# Binder design against a Dactylosporangium GntR family transcriptional regulator

Target sequence: MVVIDRDADRPLHKQLVDILRGQIDAGVLPPGSVLPSEIYLAQTHGLSKTAVRRALELLLNEGLIIKTKGKPTRVRERPQRKVVLLEPGDEVNARMPTEAERRSWGMSVGEPLLEVSRRRGTVDFFPAGTITLRAS

Starting binder sequence: SLRREYAAMSTAQAEKLFRERARELEALARSGRGEEAERRIRDLKRRIRTLIEVLGRRALASGTGLSISKLLKRRLEQ

Computed backbone of the complex, before any changes:
């Protein structure tokens, strides 16, 4: 969603959540960057301060932004990805984790699990956001 | 609970136990017969799944990933 649609059934504060999440995902709002102010967001999107605050609370609860005492609200830092080498004969599959796996392993909602099947007969499991796979 | 018991172990202890249970499961799956073997197989699968949950959390927190044998993965899926 790129702009607020006042004719849609979706509440305006949730539409703002979608817009900001999309900007975070696209890197328009990079990890660690300072979030636009509530006033700026209200003016830019034609929303009340209350609707903006509700949207930011949802993003905070999702873990996409961070509020630190005495500092401006920021986009969550993204951990550096580790390089995992693929060898000839290895196979990679992606799947969604089961709910038990996601909860047990602390994975984000919607994050895929990568399965690297090794020629030696093992399967290595990684959350997709934590690694870069590189040919050796 | 089993999860609490395994979560209290060091990673080295949990890994050792995981390997021991996986070997036992493999031996029973190859040659075990009867109700007693089937009960032990179900119990071993439950224990191994719980160890995987504990070790997976630690491996993912450290960024090392979780590794299991393809044969074990297949048996746990049955």
């Amino acid at each position: 969603m790129v702009v607020i649609d006042r004719d849609a059934d979706r509440p305006l504060h949730k539409q703002l959540v979608d817009i900001l999440r999309g900007q975070i995902d696209a890197g328009v709002l990079p990890p660690g960057s300072v979030l636009p102010s509530e006033i700026y967001l209200a003016q830019t999107h034609g929303l009340s301060k209350t609707a903006v605050r509700r949207a930011l609370e949802l993003l905070l609860n999702e873990g996409l932004i961070i509020k630190t005492k005495g500092k401006p609200t920021r986009v969550r830092e993204r951990p550096q990805r580790k390089v995992v080498l693929l060898e000839p004969g290895d196979e990679v599959n992606a799947r969604m984790p089961t709910e038990a796996e996601r909860r047990s392993w602390g994975m984000s909602v919607g994050e895929p699990l990568l399965e690297v099947s090794r020629r030696r007969g093992t399967v290595d499991f990684f959350p997709a956001g934590t690694i870069t796979l590189r040919a050796s | 609970s089993l999860r609490r018991e395994y979560a209290a172990m060091s990673t080295a202890q949990a890994e050792k136990l995981f390997r021991e249970r996986a070997r036992e499961l493999e031996a029973l799956a190859r040659s075990g017969r009867g109700e007693e073997a089937e009960r032990r197989i179900r119990d071993l699968k439950r224990r191994i799944r719980t160890l995987i949950e504990v070790l997976g959390r630690r491996a993912l927190a450290s960024g090392t990933g979780l590794s299991i044998s393809k044969l074990l993965k297949r048996r746990l899926e049955q």

All structures and outcomes here come from computational prediction rather than measurement, so real binding may differ.

## 1. Lys70Asp

Binder Lys70, in helix 4, lies against target Ser117, Gly121, Thr122 and Val123, and hydrogen-bonds to the backbones of Arg118 and Gly121. With aspartate here, the modelled interface deteriorates, so the starting design remains the parent. The variant has no reliable placement on the target. Aspartate probably lacks both the reach of lysine and its ability to donate a side-chain hydrogen bond to a backbone carbonyl.

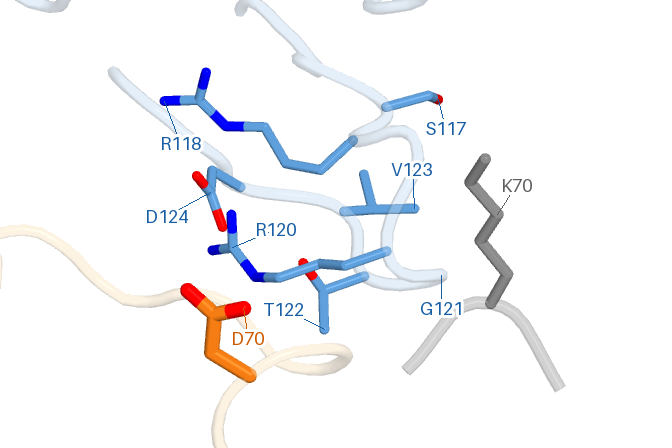
Lys70Asp overlaid on the parent's pose, with the old side chain gray, the new one orange and target residues, including Ser117, Arg118 and Gly121, blue. Dashes in these pictures mark polar contacts in a single prediction; the discussion ignores those that don't recur across predictions.

## 2. Ser62Ile + Lys70Phe

Binder Ser62, in helix 3, has no consistent target contact, while Lys70 holds the target's Ser117 to Val123 stretch. The pair is disfavored by the calculation, which yields no dependable binding mode. Losing lysine's amino group could matter, but the isoleucine may also contribute.

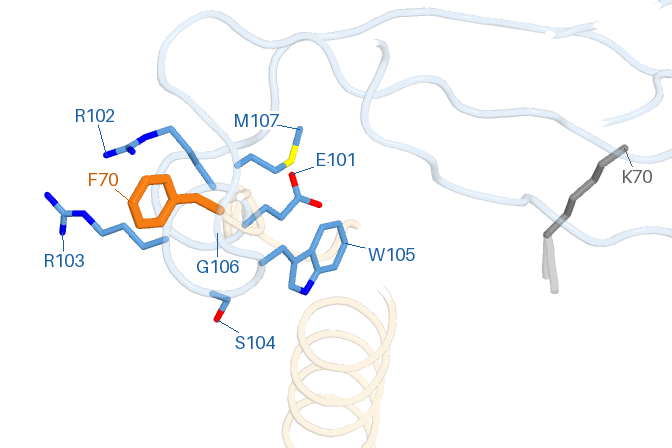
Lys70Phe overlaid on the parent's pose, with target Glu101 through Met107 drawn.

## 3. Ser67Asn

Ser67, on the binder's strand, hydrogen-bonds to target Asp124. The asparagine variant is a poorer predicted binder, and its position on the target becomes uncertain. Asparagine can also donate hydrogen bonds, but its longer side chain may not suit the spacing, and it is generally less comfortable in a strand.

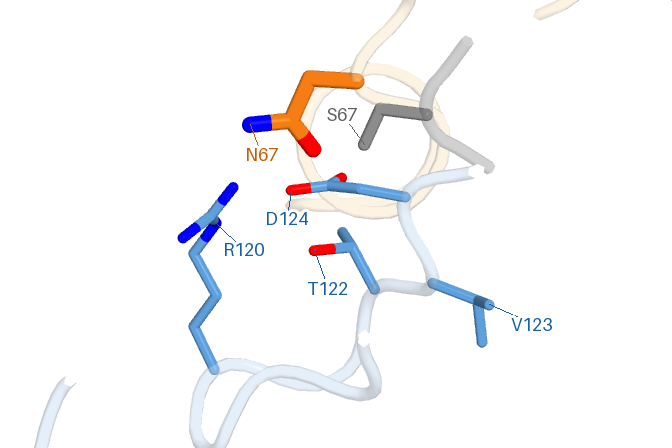
Ser67Asn overlaid on the parent's pose, near target Thr122, Val123 and Asp124.

## 4. Ile52Asp

Binder Ile52, in helix 3, only grazes target Trp105. The modelled interface deteriorates with aspartate, and no convincing complex forms. So light a contact hardly explains this, though a charge beside the indole ring may be costly, and aspartate could weaken the helix.

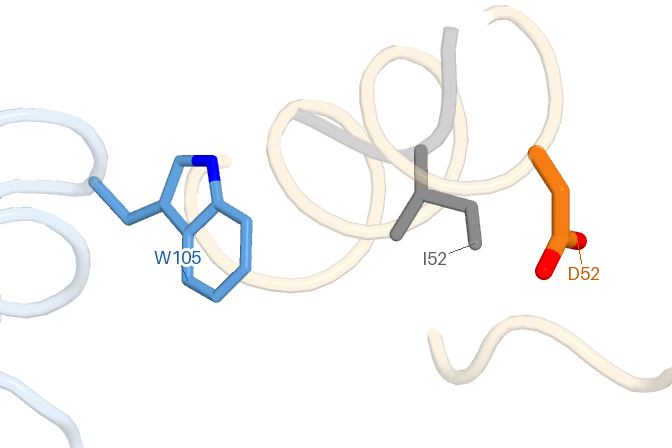
Ile52Asp beside target Trp105.

## 5. Arg57Leu + Ile68Leu

Binder Arg57, in helix 3, rests on target Ser104 and Trp105 and hydrogen-bonds to the Ser104 backbone. On the strand, Ile68 pairs its backbone with target Val123 and leans on Phe125. The calculation disfavors the double change and cannot settle on a pose. Leucine cannot supply arginine's side-chain hydrogen bond and lacks isoleucine's strand-favoring β-branch, so either loss might be responsible.

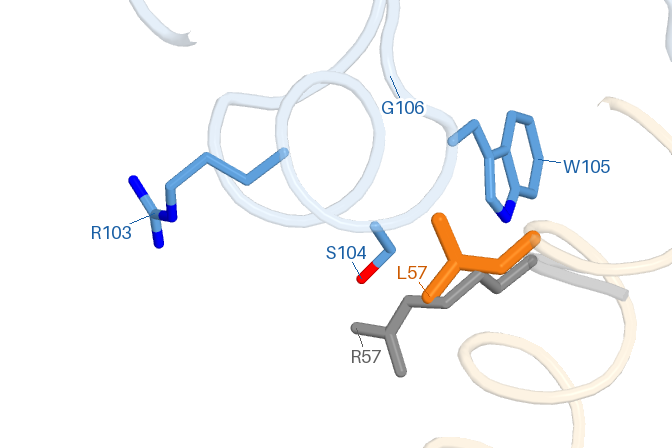
Arg57Leu near target Arg103, Ser104 and Trp105.

## 6. Leu66Glu + Ser67Phe

Binder Leu66 touches target Trp105 and pairs its backbone with Phe125, while neighboring Ser67 bonds to target Asp124. Replacing both gives a poorer predicted binder with no trustworthy docking position. The pair puts a charge at a hydrophobic contact and removes the serine hydroxyl, and either could unsettle the strand.

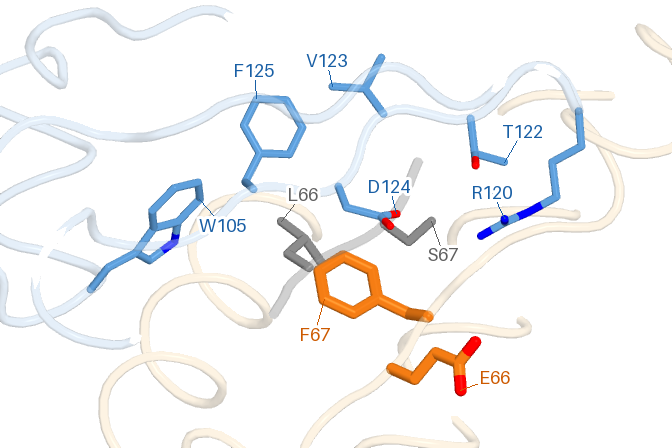
Leu66Glu + Ser67Phe overlaid on the parent's pose, near target Trp105, Asp124 and Phe125.

## 7. Gly56Tyr

Gly56, in binder helix 3, makes only glancing contact with target Trp105. Tyrosine is disfavored by the calculation, and the binder's placement is left unresolved. Having no side chain may be what lets the helix approach the tryptophan, in which case a large ring would crowd it.

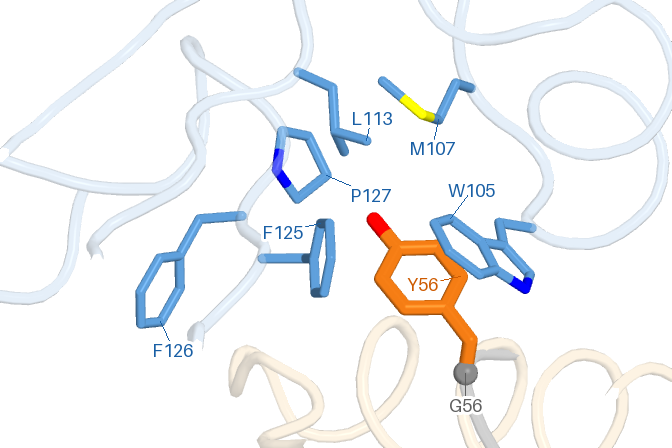
Gly56Tyr overlaid on the parent's pose, near target Trp105, Leu113 and Phe125.

## 8. Leu66His + Lys70Arg

Binder Leu66 contacts target Trp105 and Phe125, and Lys70 reaches the backbone of target Arg118. The modelled interface deteriorates when both are replaced, leaving no well-defined pose. Arginine keeps the positive charge, so charge at position 70 is not enough to preserve this complex. Its different shape or the polarity of histidine could be the cause.

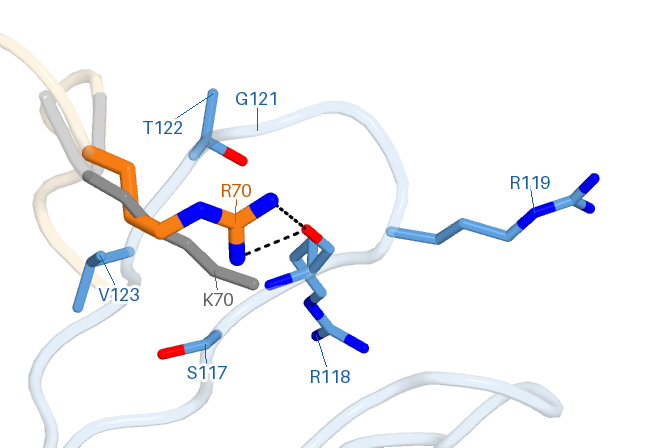
Lys70Arg beside target Ser117, Arg118 and Gly121.

## 9. Ile68Ala

Binder Ile68 has backbone pairing with target Val123 and side-chain contact with Phe125. Trimming it to alanine makes a poorer predicted binder that the model cannot position with confidence. Alanine has the same backbone groups, so the side chain probably matters, by covering Phe125 or keeping the strand extended.

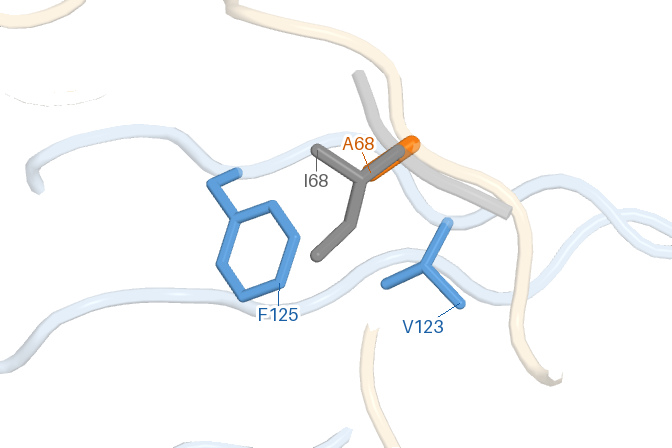
Ile68Ala beside target Val123 and Phe125.

## 10. Leu60Phe

Leu60, in binder helix 3, sits against target Trp105 and Pro127. With phenylalanine the modelled interface improves greatly, and this variant becomes the parent.

The ring keeps those contacts and also reaches target Met107, Leu113, Phe125 and Phe126. Binder Ile52 now packs against Trp105 and forms a backbone hydrogen bond to it. The larger, flat side chain probably fills a hydrophobic hollow that leucine only partly occupies, seating the helix more firmly.

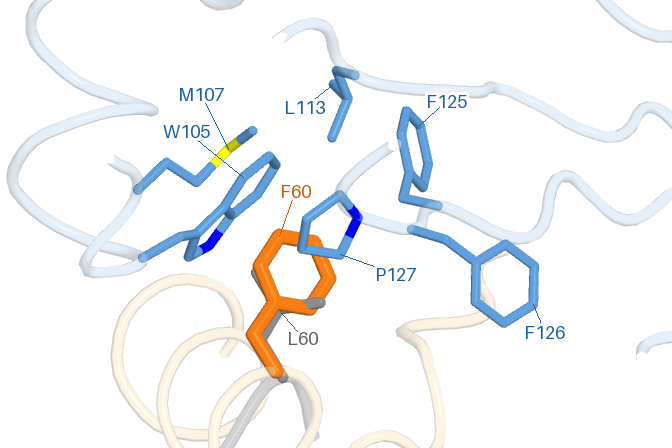
Leu60Phe among target Trp105, Met107, Leu113, Phe125, Phe126 and Pro127.

## 11. Ile52Tyr + Ile68Met

In the parent, binder Ile52 packs and hydrogen-bonds with target Trp105, and Ile68 contacts target Val123 and Phe125. This combination is disfavored by the calculation.

Tyr52 hydrogen-bonds to target Arg95 and touches Trp105 and Phe125, but the backbone bond to Trp105 is gone. Met68 keeps isoleucine's contacts, while binder Glu53 loses its packing on target Ser104. The bulky tyrosine may shift the helix, or flexible methionine may brace the strand less well.

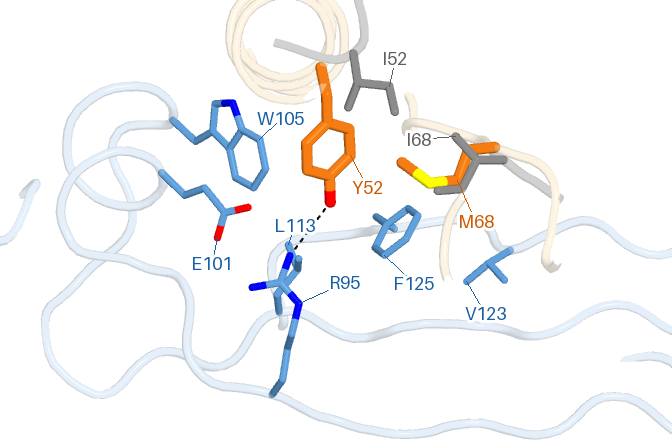
Ile52Tyr + Ile68Met with target Arg95, Trp105, Val123 and Phe125.

## 12. Ser69Pro

Ser69, where the binder's strand leads into helix 4, brushes target Gly121 and Thr122. The proline variant is a better predicted binder and takes over as the parent. Proline touches the same residues just as lightly, so contacts do not account for the gain. Its ring may hold the backbone in a shape that positions the flanking Ile68 and Lys70.

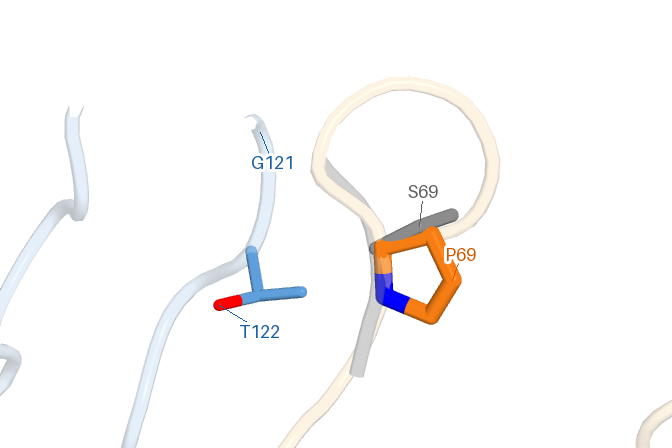
Ser69Pro beside target Gly121 and Thr122.

## 13. Ile68Val + Lys70Tyr

Binder Ile68 still contacts target Val123 and Phe125. Lys70 now hydrogen-bonds to target Ser117 as well as the Arg118 and Gly121 backbones, and packs along Ser117, Gly121 and Thr122. The modelled interface deteriorates with these changes.

Val68 retains isoleucine's contacts. Tyr70 keeps the backbone pairing with Gly121 and rests on Val123, but loses the bonds to Ser117 and Arg118. Elsewhere, binder Glu53 gains a backbone bond to target Trp105, and Phe60 leaves target Met107. The missing lysine bonds are a plausible cause, although the smaller valine cannot be excluded.

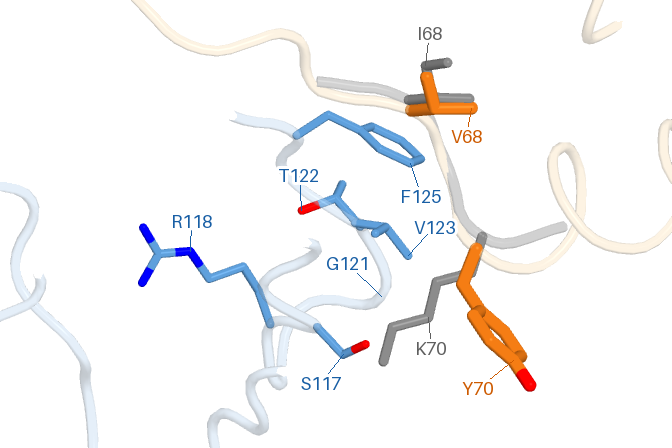
Ile68Val + Lys70Tyr with target Ser117, Arg118, Gly121, Val123 and Phe125.

## 14. Glu53Leu + Thr64Gln

Binder Glu53, in helix 3, lies against target Ser104, and Thr64, in the loop after that helix, skims target Lys82. The calculation favors the pair, and both changes pass into the new parent.

Leu53 packs against target Ala100, Glu101 and Trp105, and its backbone hydrogen-bonds to Ser104 and Trp105. Gln64 has no lasting target contact. Binder Lys73 gains a salt bridge to target Glu115, while Ile52 loses its backbone bond to Trp105, and Arg57 loses both its Trp105 packing and a bond to the target's Arg103 backbone. Leucine plausibly covers the target helix better and removes a negative charge near Glu101, but neither change is tested alone.

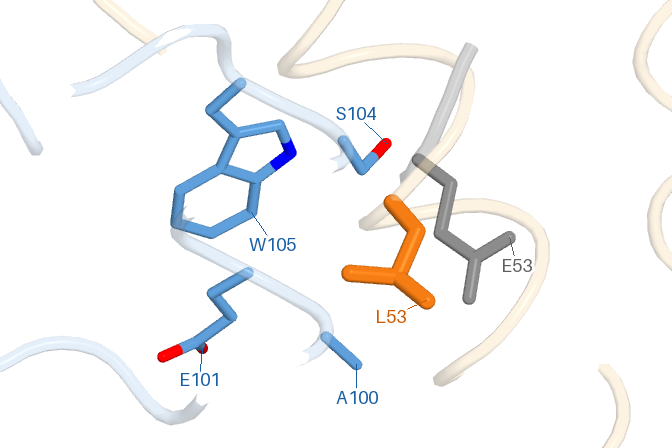
Glu53Leu against target Ala100, Glu101, Ser104 and Trp105.

## 15. Leu66Tyr

Binder Leu66 packs against target Trp105 and pairs with the Phe125 backbone. Tyrosine leaves predicted binding about the same, and the parent is kept. The backbone pairing survives, but the Trp105 contact disappears, and binder Phe60 loses touch with target Leu113 and Phe126. In this parent, the pairing seems to matter more than leucine's particular packing.

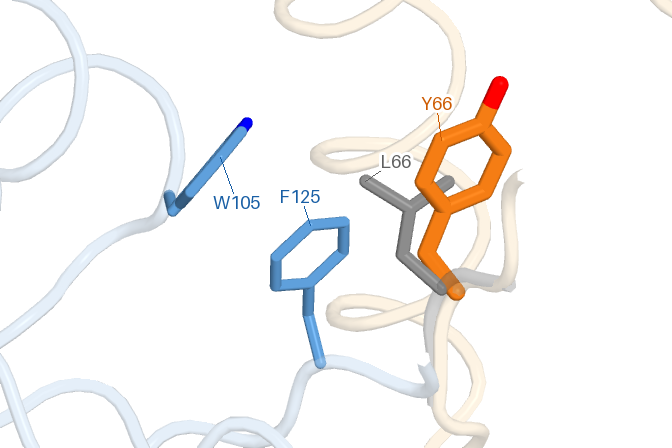
Leu66Tyr near target Trp105 and Phe125.

## 16. Glu35Arg

Glu35, early in binder helix 3, makes no persistent contact with the target. The calculation is essentially indifferent to arginine here, so the parent stands. The new side chain also stays clear of the target, which probably explains why reversing the charge has so little effect.

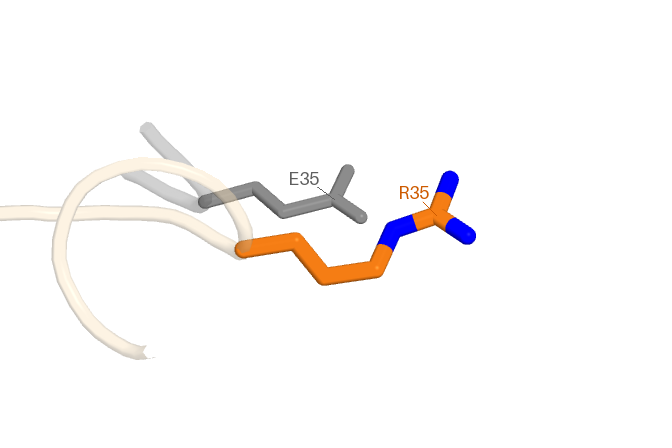
Glu35Arg, with no target residue close enough to be drawn.

## 17. Leu66Phe

Binder Leu66, with its contacts to target Trp105 and Phe125, is this time replaced by phenylalanine. The modelled interface is about as good as before, and the change is not carried forward. Like tyrosine, phenylalanine keeps the backbone pairing and gives up the Trp105 contact. Both rings suit strands, which may explain why they are tolerated.

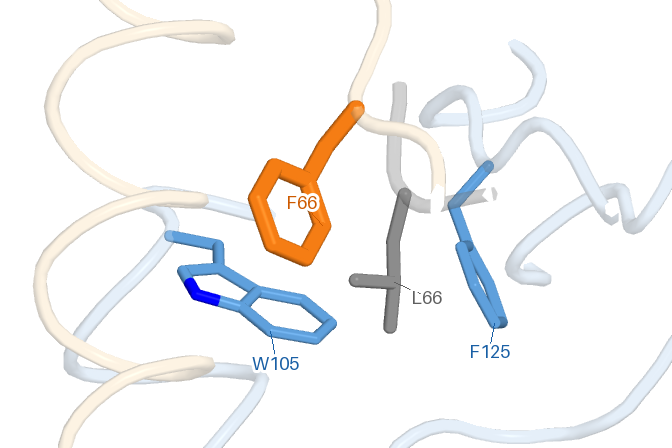
Leu66Phe near target Trp105 and Phe125.

## 18. Arg39Pro + Leu66Tyr

Binder Arg39, in helix 3, has no regular target partner, while Leu66 contacts target Trp105 and Phe125. The variant is neither a clearly better nor a clearly poorer predicted binder, and the parent stays.

Pro39 does not engage the target. As with Leu66Tyr alone, Tyr66 keeps only the backbone pairing, and Phe60 loses target Leu113 and Phe126. Proline usually disturbs a helix, but any disturbance here seems too remote to affect the modelled interface.

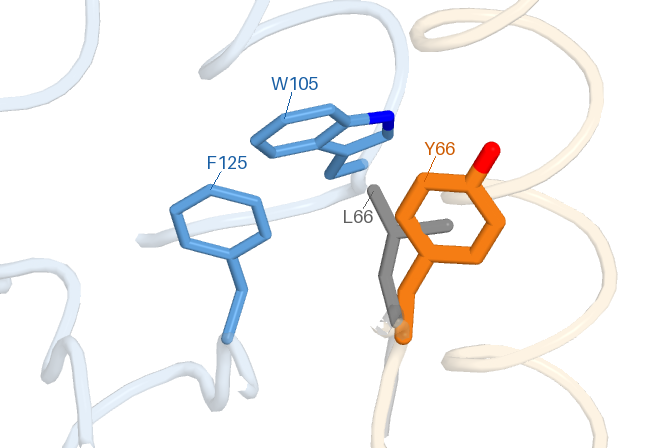
Leu66Tyr, in the variant that also carries Arg39Pro, near target Trp105 and Phe125.

## Final design

The best design is variant 14, which carries Glu53Leu + Leu60Phe + Thr64Gln + Ser69Pro. It is a far better predicted binder than the starting design, and its interface is modelled with confidence.

Final binder sequence: SLRREYAAMSTAQAEKLFRERARELEALARSGRGEEAERRIRDLKRRIRTLILVLGRRAFASGQGLSIPKLLKRRLEQ

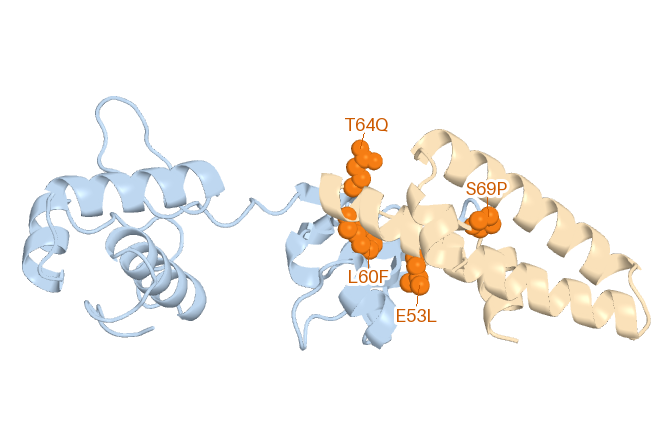
The final complex, with the target pale blue, the binder pale orange and the side chains that differ from the start as orange spheres.

## What the target wants from a binder

The predictions favor hydrophobic packing around target Trp105. Binder Phe60 is the clearest case, spanning Trp105, Leu113, Phe125, Phe126 and Pro127. Ile52 and Leu53 add nonpolar cover, though the support for Leu53 comes from a paired change. Arg57 rests on target Ser104, and Gly56 appears to leave needed room.

They also favor a binder strand paired with target Val123 to Phe125, with a small hydrogen-bond donor at Ser67 for target Asp124 and a branched hydrophobic side chain at Ile68. Position 66 accepts leucine, phenylalanine or tyrosine in the final background, and proline is preferred to serine at 69. Beyond the strand, Lys70 reaches the target's Arg118 backbone and Lys73 pairs with target Glu115. Every variant replacing Lys70 is disfavored, although only aspartate is tested alone.

On these predictions, avoid aspartate at 52 or 70, a bulky ring at 56, asparagine at 67 and alanine at 68. Each is tested only in the starting design, which loses its pose readily and may be especially sensitive. Polar residues such as glutamate or histidine at 66 are suspect, on paired evidence alone, and the changes tried at distant positions 35 and 39 offer no predicted gain.